Interviewer: The target is a PRC-barrel domain-containing protein from Nitrobacteraceae.

Target sequence: MISLAALGGILAVLSSNPALPQAGVALVKVDLNVVAQGYRMSKLIGSTVSNDKNEKIGSLDDVIAAKDKKQLDFAILQVGGFLGVGGHLVAVPFDSLTIDDTGSKITLPGASKEELKKLSEFHYRSS

Starting minibinder sequence: SEDDRVVQGAKILMKAVNEADREAGSRLKLAKAALKTDPGQAKTIKALQKQIGQYQSIQDQLSVLQEKPNKKKLEAVAREFVAVAAQ

All structures and effects on binding discussed here are computed predictions, not measurements.

What does the first step, p.Arg5Asp, do to the binder?

Designer: It is predicted to be helpful and becomes the working design. Position 5, in helix 1, has no lasting contact with the target as either arginine or aspartate, so contacts don't explain the gain.

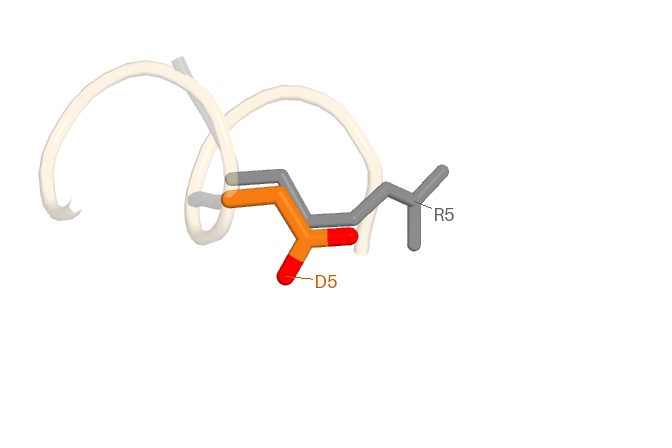
Close-up of p.Arg5Asp, with the old side chain gray and the new one orange; target residues, blue in these close-ups, are too distant to appear. These views use one predicted model apiece and draw its polar contacts as dashes; the text follows the consensus of the predictions, so the two can differ.

Interviewer: What about p.Ser63Asp in helix 2?

Designer: The calculation is indifferent, so serine stays. Both side chains hydrogen-bond to the target's Thr48 and rest against its Thr48 and Lys56, which suggests either small polar residue can serve. The binder's Gln8 also picks up contact with target Lys43.

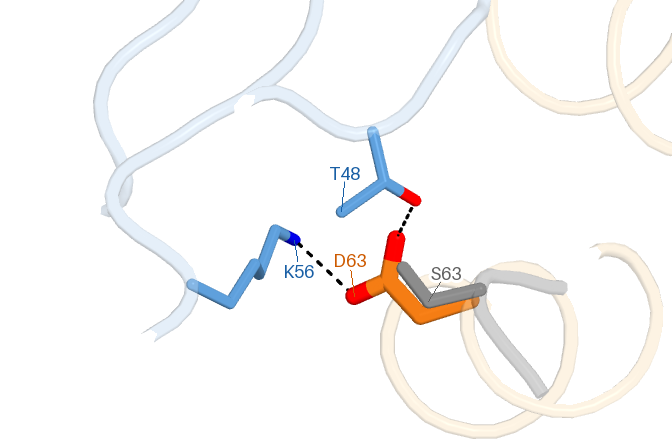
p.Ser63Asp with target Thr48 and Lys56.

Interviewer: And p.Lys15Val + p.Gly53Glu?

Designer: The modelled interface improves, and both are carried forward. In helix 1, Lys15 had a salt bridge and a backbone hydrogen bond with the target's Asp61; valine trades those for hydrophobic contact with target Ile45. In helix 2, Gly53 grazed target Leu83, and glutamate grazes Leu83 and Gly84. The binder's Gln8 also gains a hydrogen bond to the backbone of target Ser42. Since the substitutions arrive together, neither can take the credit.

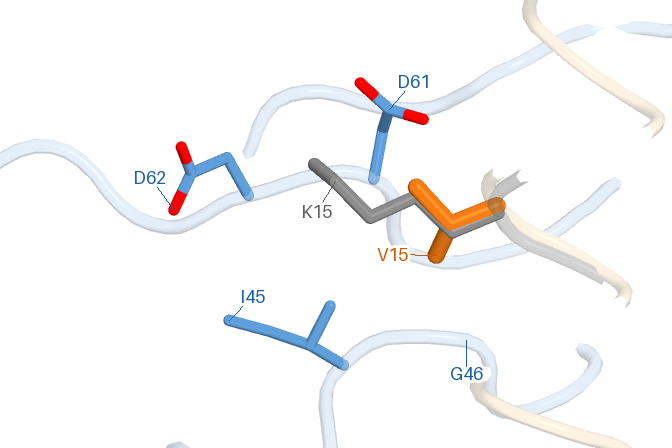
p.Lys15Val with target Ile45, Gly46, Asp61 and Asp62.

Interviewer: How does p.Ser26Glu + p.Gln49Lys fare?

Designer: The pair is predicted to be neutral and is not kept. Ser26 in helix 1 had no stable contact, while glutamate brings a negative charge near the target's Glu121. Lys49 in helix 2 lies against target Gly84 as glutamine did, a contact that may need little from the side chain's tip.

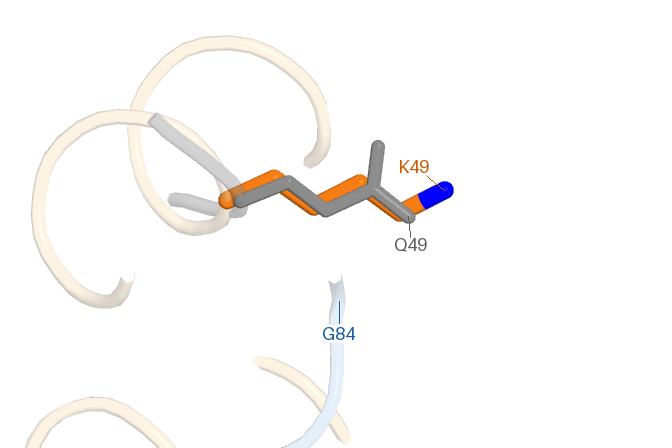
p.Gln49Lys with target Gly84.

Interviewer: What happens with p.Gln66Glu?

Designer: Predicted affinity is lower, so glutamine remains. From helix 2, Gln66 hydrogen-bonds to the backbone of the target's Gly46 and Thr48 and leans on its Ser47. Glutamate still touches Ser47 and bonds to Thr48, now through the threonine side chain too, but loses the Gly46 bond. An amide can donate and accept hydrogen bonds, whereas a carboxylate only accepts, so the missing donor is a likely cause.

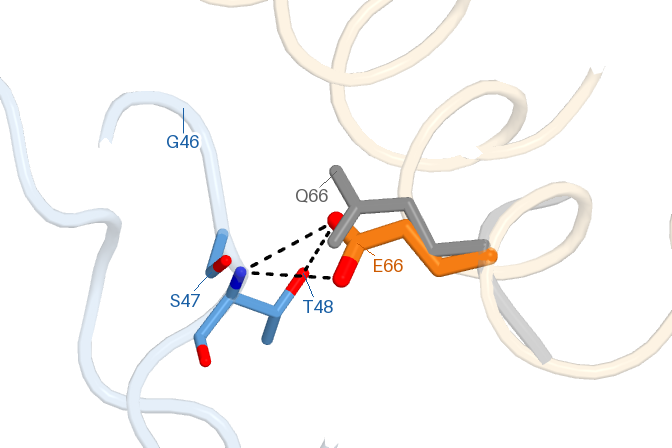
p.Gln66Glu with target Gly46, Ser47 and Thr48.

Interviewer: And p.Gly25Pro + p.Leu28Tyr, both in helix 1?

Designer: They are predicted to be severely deleterious and are dropped. Gly25 and Leu28 only brushed the target's Gly86 and Gly84, respectively, and the variant has no reliable placement on the target. Proline can distort a helix, and tyrosine may crowd that glycine-rich loop, but their effects can't be separated.

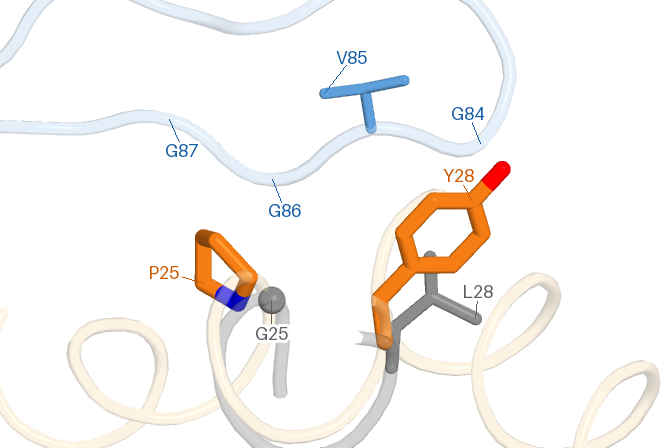
p.Gly25Pro + p.Leu28Tyr laid onto the earlier pose, with target Gly84, Val85, Gly86 and Gly87.

Interviewer: What comes of p.Val15Arg + p.Gln59Ile?

Designer: Predicted affinity is about the same, and the working design stands. Arg15 keeps valine's contact with the target's Ile45, hydrogen-bonds to its Asp61 backbone, and forms salt bridges with Asp61 and Asp62. Meanwhile, isoleucine in helix 2 gives up Gln59's faint contact with target Gln78, and the binder's Asp21 loses its hydrogen bond to that residue. Gains and losses may cancel, or all may matter little.

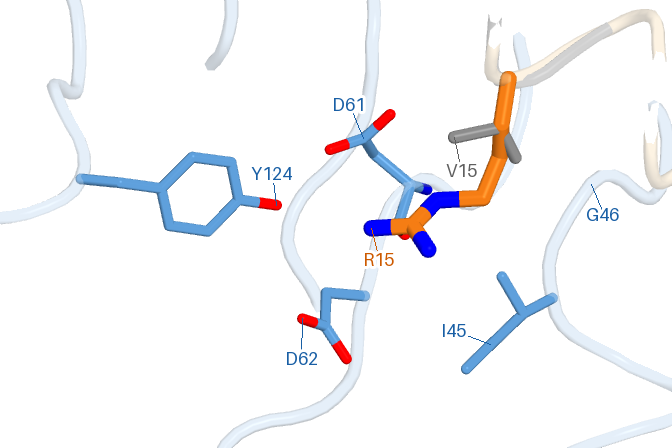
p.Val15Arg with target Ile45, Gly46, Asp61, Asp62 and Tyr124.

Interviewer: How about p.Glu53Asp?

Designer: It is predicted to be harmless but brings no advantage, so glutamate stays. The shorter acid replaces light contact with the target's Leu83 and Gly84 with a hydrogen bond to the Gly84 backbone. Either way of meeting the loop seems acceptable.

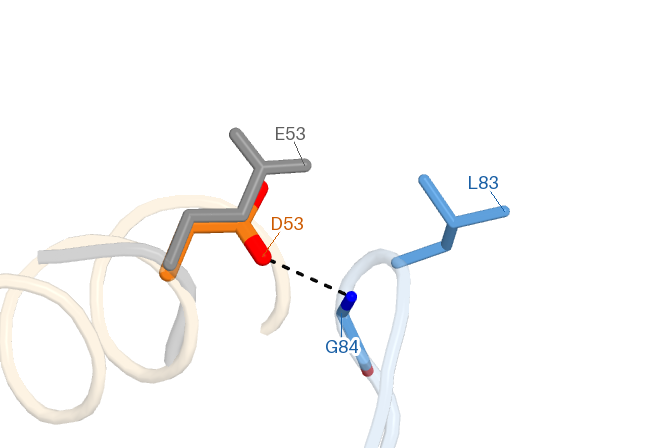
p.Glu53Asp with target Leu83 and Gly84.

Interviewer: What does p.Met14Lys do?

Designer: The modelled interface deteriorates sharply, and methionine is retained. Met14 in helix 1 sits against the target's Gly46 and Ser59. Lysine keeps the Ser59 contact and hydrogen-bonds to target Thr48, but leaves Gly46. The binder's Asp21 also loses its bond to target Gln78, and its Ser63 stops packing against target Thr48 and Lys56. A charged tip probably fits poorly where a nonpolar chain lay, unsettling both helices.

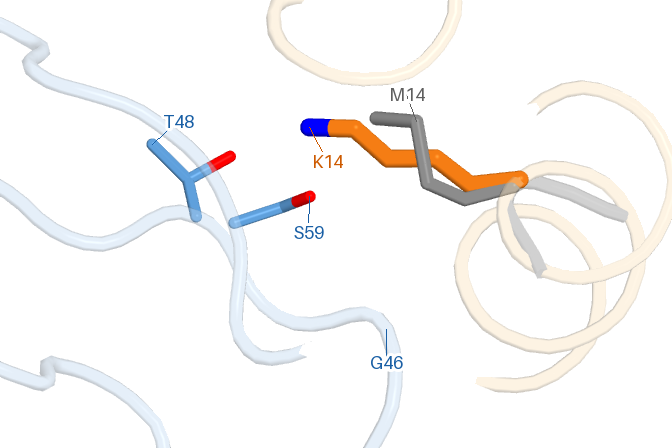
p.Met14Lys with the old binder laid onto the new pose, showing target Gly46, Thr48 and Ser59.

Interviewer: And p.Arg22Ser + p.Ile52Val?

Designer: The calculation strongly disfavors the pair, so neither is kept. Arg22 in helix 1 forms a salt bridge with the target's Asp61, hydrogen-bonds to Gln78, and lies along Gln78, His88 and Leu89. Serine bonds to Gln78 and the Gly87 backbone, but loses the salt bridge and the packing. In helix 2, Ile52 rested on target Gly86, whereas valine only skims Val85 and Gly86. New contacts from the binder's Asn18 backbone to target Gln78, and from its Gln56 to target Gly81, don't compensate. This step alone can't assign the loss.

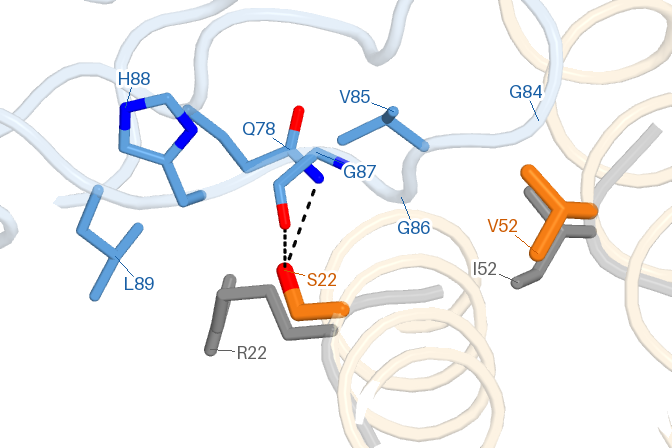
p.Arg22Ser + p.Ile52Val with target Gln78 and the stretch from Gly84 to Leu89.

Interviewer: What about p.Ser26Glu by itself?

Designer: It is predicted to be neutral and is left out. Where serine made no regular contact, glutamate again sits near the target's Glu121. Like charges repel, but solvent may screen them here.

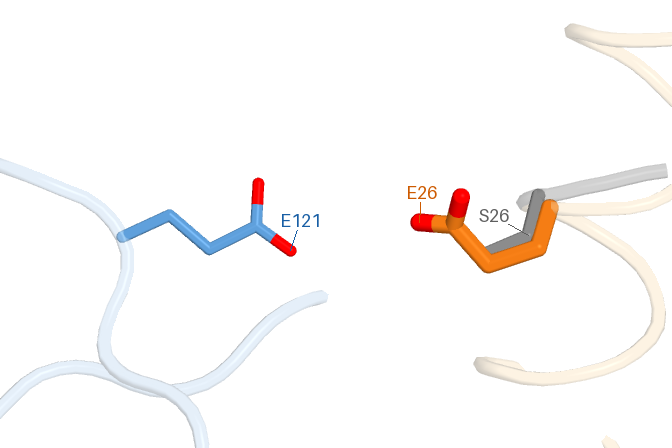
p.Ser26Glu with target Glu121.

Interviewer: How does p.Gln56Arg turn out?

Designer: This substitution is predicted to be harmful, so Gln56 stays. From helix 2, glutamine hydrogen-bonds to the backbone of the target's Val85. Arginine bonds instead to the backbone of Gly81 and Phe82. The shorter, neutral amide seems a better match for this loop, and new hydrogen bonds need not replace the value of an old one.

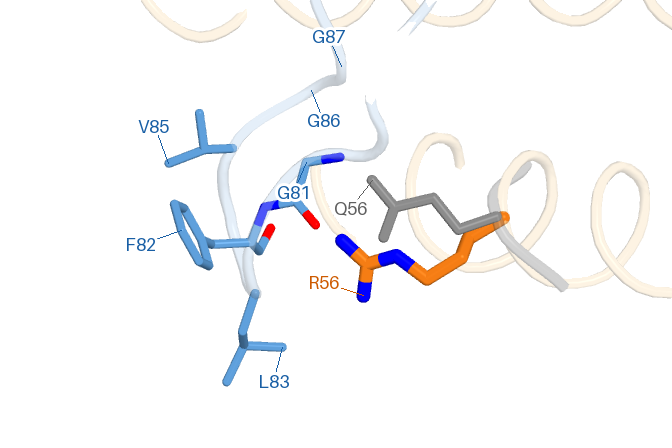
p.Gln56Arg with target Gly81, Phe82, Leu83, Val85, Gly86 and Gly87.

Interviewer: And p.Ile52Val alone?

Designer: The modelled interface holds steady, and isoleucine remains. The contact shifts from the target's Gly86 to its Gly84, so either branched hydrophobic side chain can meet the loop. That points to the removal of Arg22 as the main cause of the earlier pair's large loss.

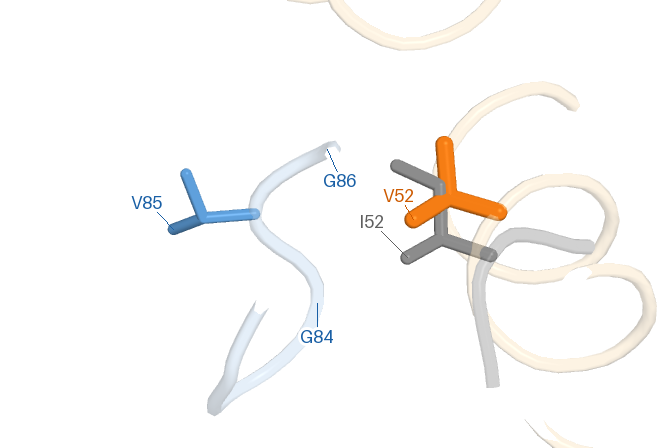
p.Ile52Val with target Gly84, Val85 and Gly86.

Interviewer: What is the effect of p.Asn18Thr?

Designer: Predicted affinity is much lower, and the substitution is discarded. Asn18 in helix 1 hydrogen-bonds to the target's Ser59 and rests on its Gln78. With threonine, the binder's position is too uncertain to read contacts. Being shorter and branched near the backbone, threonine probably can't reproduce the amide's fit.

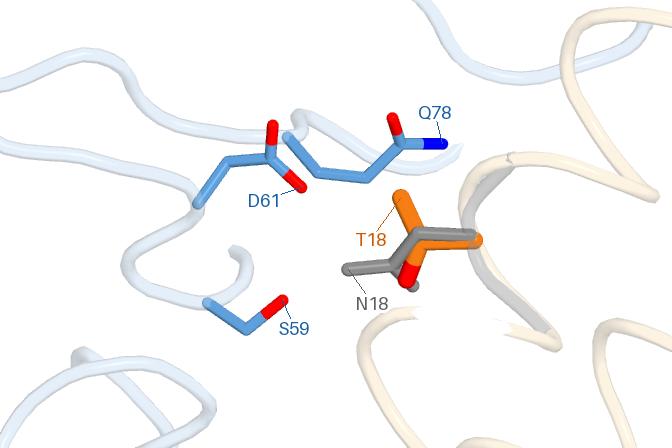
p.Asn18Thr laid onto the earlier pose, with target Ser59, Asp61 and Gln78.

Interviewer: What about p.Val15Arg + p.Ser63Asp?

Designer: The calculation finds no real difference, so the working design is unchanged. Arg15 keeps the contact with target Ile45 and adds a salt bridge and backbone hydrogen bond with target Asp61. Asp63 keeps serine's contacts and adds a salt bridge to target Lys56, while the binder's Met14 loses touch with target Gly46. The charge pairs may barely repay the cost of shedding water.

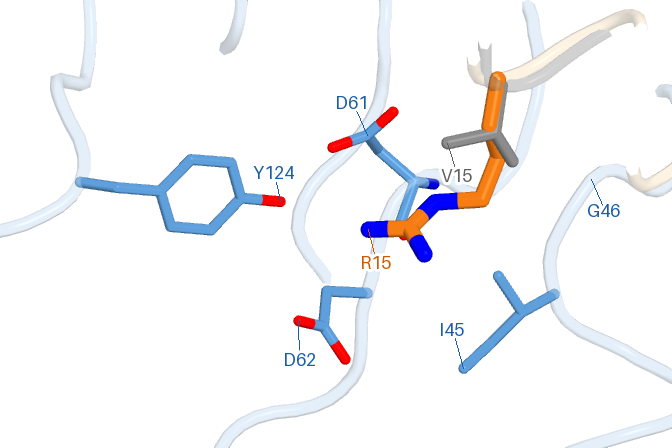
p.Val15Arg with target Ile45, Gly46, Asp61, Asp62 and Tyr124.

Interviewer: And p.Gln66His?

Designer: It is predicted to be highly deleterious, so glutamine stays. No dependable binding arrangement emerges. Histidine can donate and accept hydrogen bonds, but its rigid ring probably can't reach the backbone of target Gly46 and Thr48 as glutamine does. Together with the glutamate result, this suggests that both shape and bonding pattern matter.

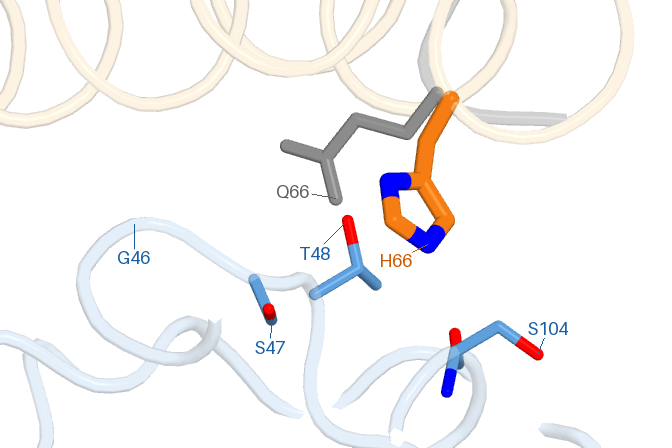
p.Gln66His laid onto the earlier pose, with target Gly46, Ser47, Thr48 and Ser104.

Interviewer: How does p.Gln8His fare?

Designer: The calculation neither favors nor disfavors it, and it isn't adopted. Histidine exchanges Gln8's hydrogen bond to the target's Ser42 backbone for packing against its Lys43, and the binder's Ile52 gains contact with target Val85. This end of helix 1 appears tolerant.

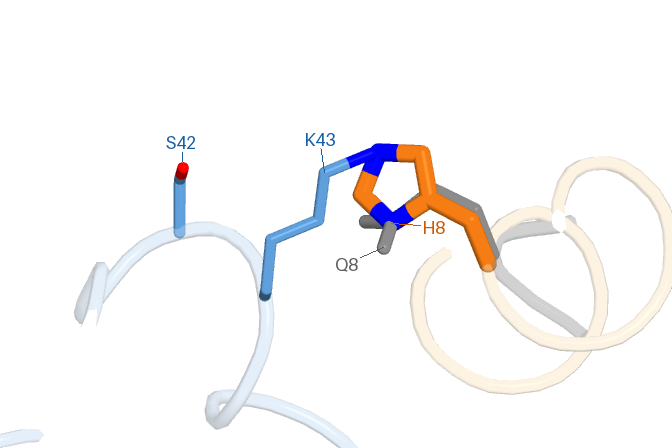
p.Gln8His with target Ser42 and Lys43.

Interviewer: What happens with p.Met14His + p.Val15Leu?

Designer: The modelled interface deteriorates markedly, and both are dropped. His14 only grazes the target's Gly46, Thr48 and Ser59, losing methionine's snug contact. Leu15 extends from target Ile45 to Gly46 and Asp61, and the binder's Asn18 backbone gains a bond to target Gln78. Given the lysine result, I suspect the loss of Met14, though leucine could contribute.

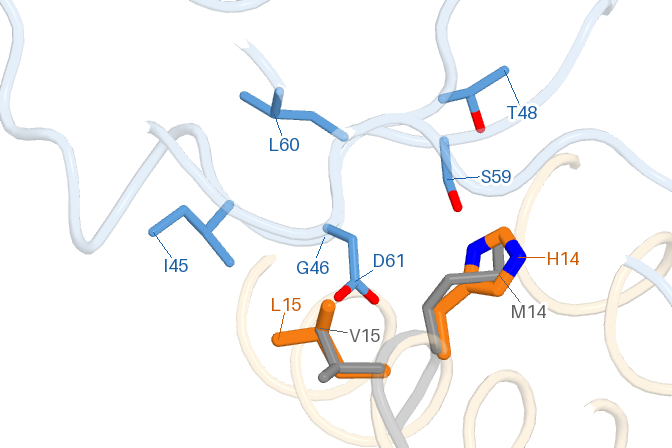
p.Met14His + p.Val15Leu with target Ile45, Gly46, Thr48, Ser59, Leu60 and Asp61.

Interviewer: And p.Glu19Arg?

Designer: It is predicted to be beneficial and joins the working design. Neither residue at this helix 1 position makes sustained contact with the target. The binder's Gln56 gains packing against target Gly81, but the contacts offer no direct explanation.

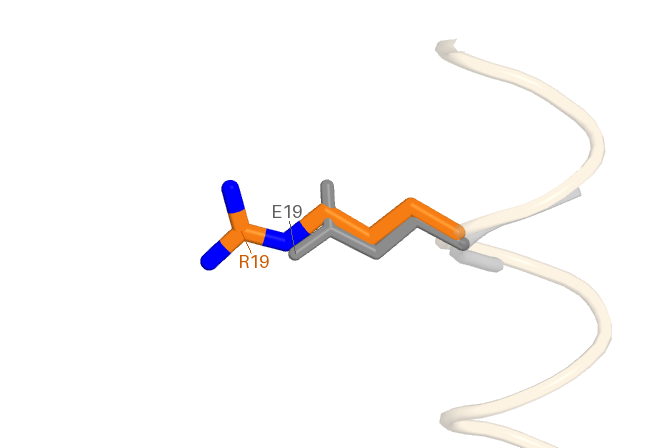
p.Glu19Arg, with no target residue near enough to be drawn.

Interviewer: Which design is best overall?

Designer: The one carrying p.Arg5Asp + p.Lys15Val + p.Glu19Arg + p.Gly53Glu. The calculation favors it over the start by a wide margin and is confident in its interface.

Final sequence: SEDDDVVQGAKILMVAVNRADREAGSRLKLAKAALKTDPGQAKTIKALQKQIEQYQSIQDQLSVLQEKPNKKKLEAVAREFVAVAAQ

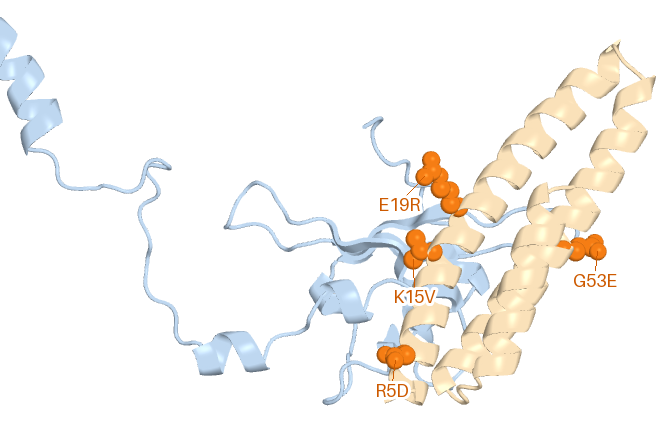
The final complex, with the target pale blue, the binder pale orange and side chains that differ from the start as orange spheres.

Interviewer: What does this target want from a binder?

Designer: On helix 1, the predictions favor flexible, nonpolar Met14 against the target's Gly46 and Ser59, the Asn18 amide at its Ser59 and Gln78, and long, positive Arg22 spanning its Asp61, Gln78, His88 and Leu89. The binder's Lys11 and Asp21, never substituted, add hydrogen bonds around target Ser47 and Gln78, respectively. On helix 2, they favor glutamine at 56 and 66, bonding to the target's backbone.

There is more freedom elsewhere on the binder: valine or arginine at 15, isoleucine or valine at 52, either acid at 53, and serine or aspartate at 63. Asp5 and Arg19 are favored without steadily touching the target.

The predictions argue against lysine at 14, threonine at 18, arginine at 56, and glutamate or histidine at 66, and probably against histidine at 14 or shortening Arg22. They also disfavor proline at 25 combined with tyrosine at 28. Preserving the fit of the central side chains appears to matter more than adding salt bridges.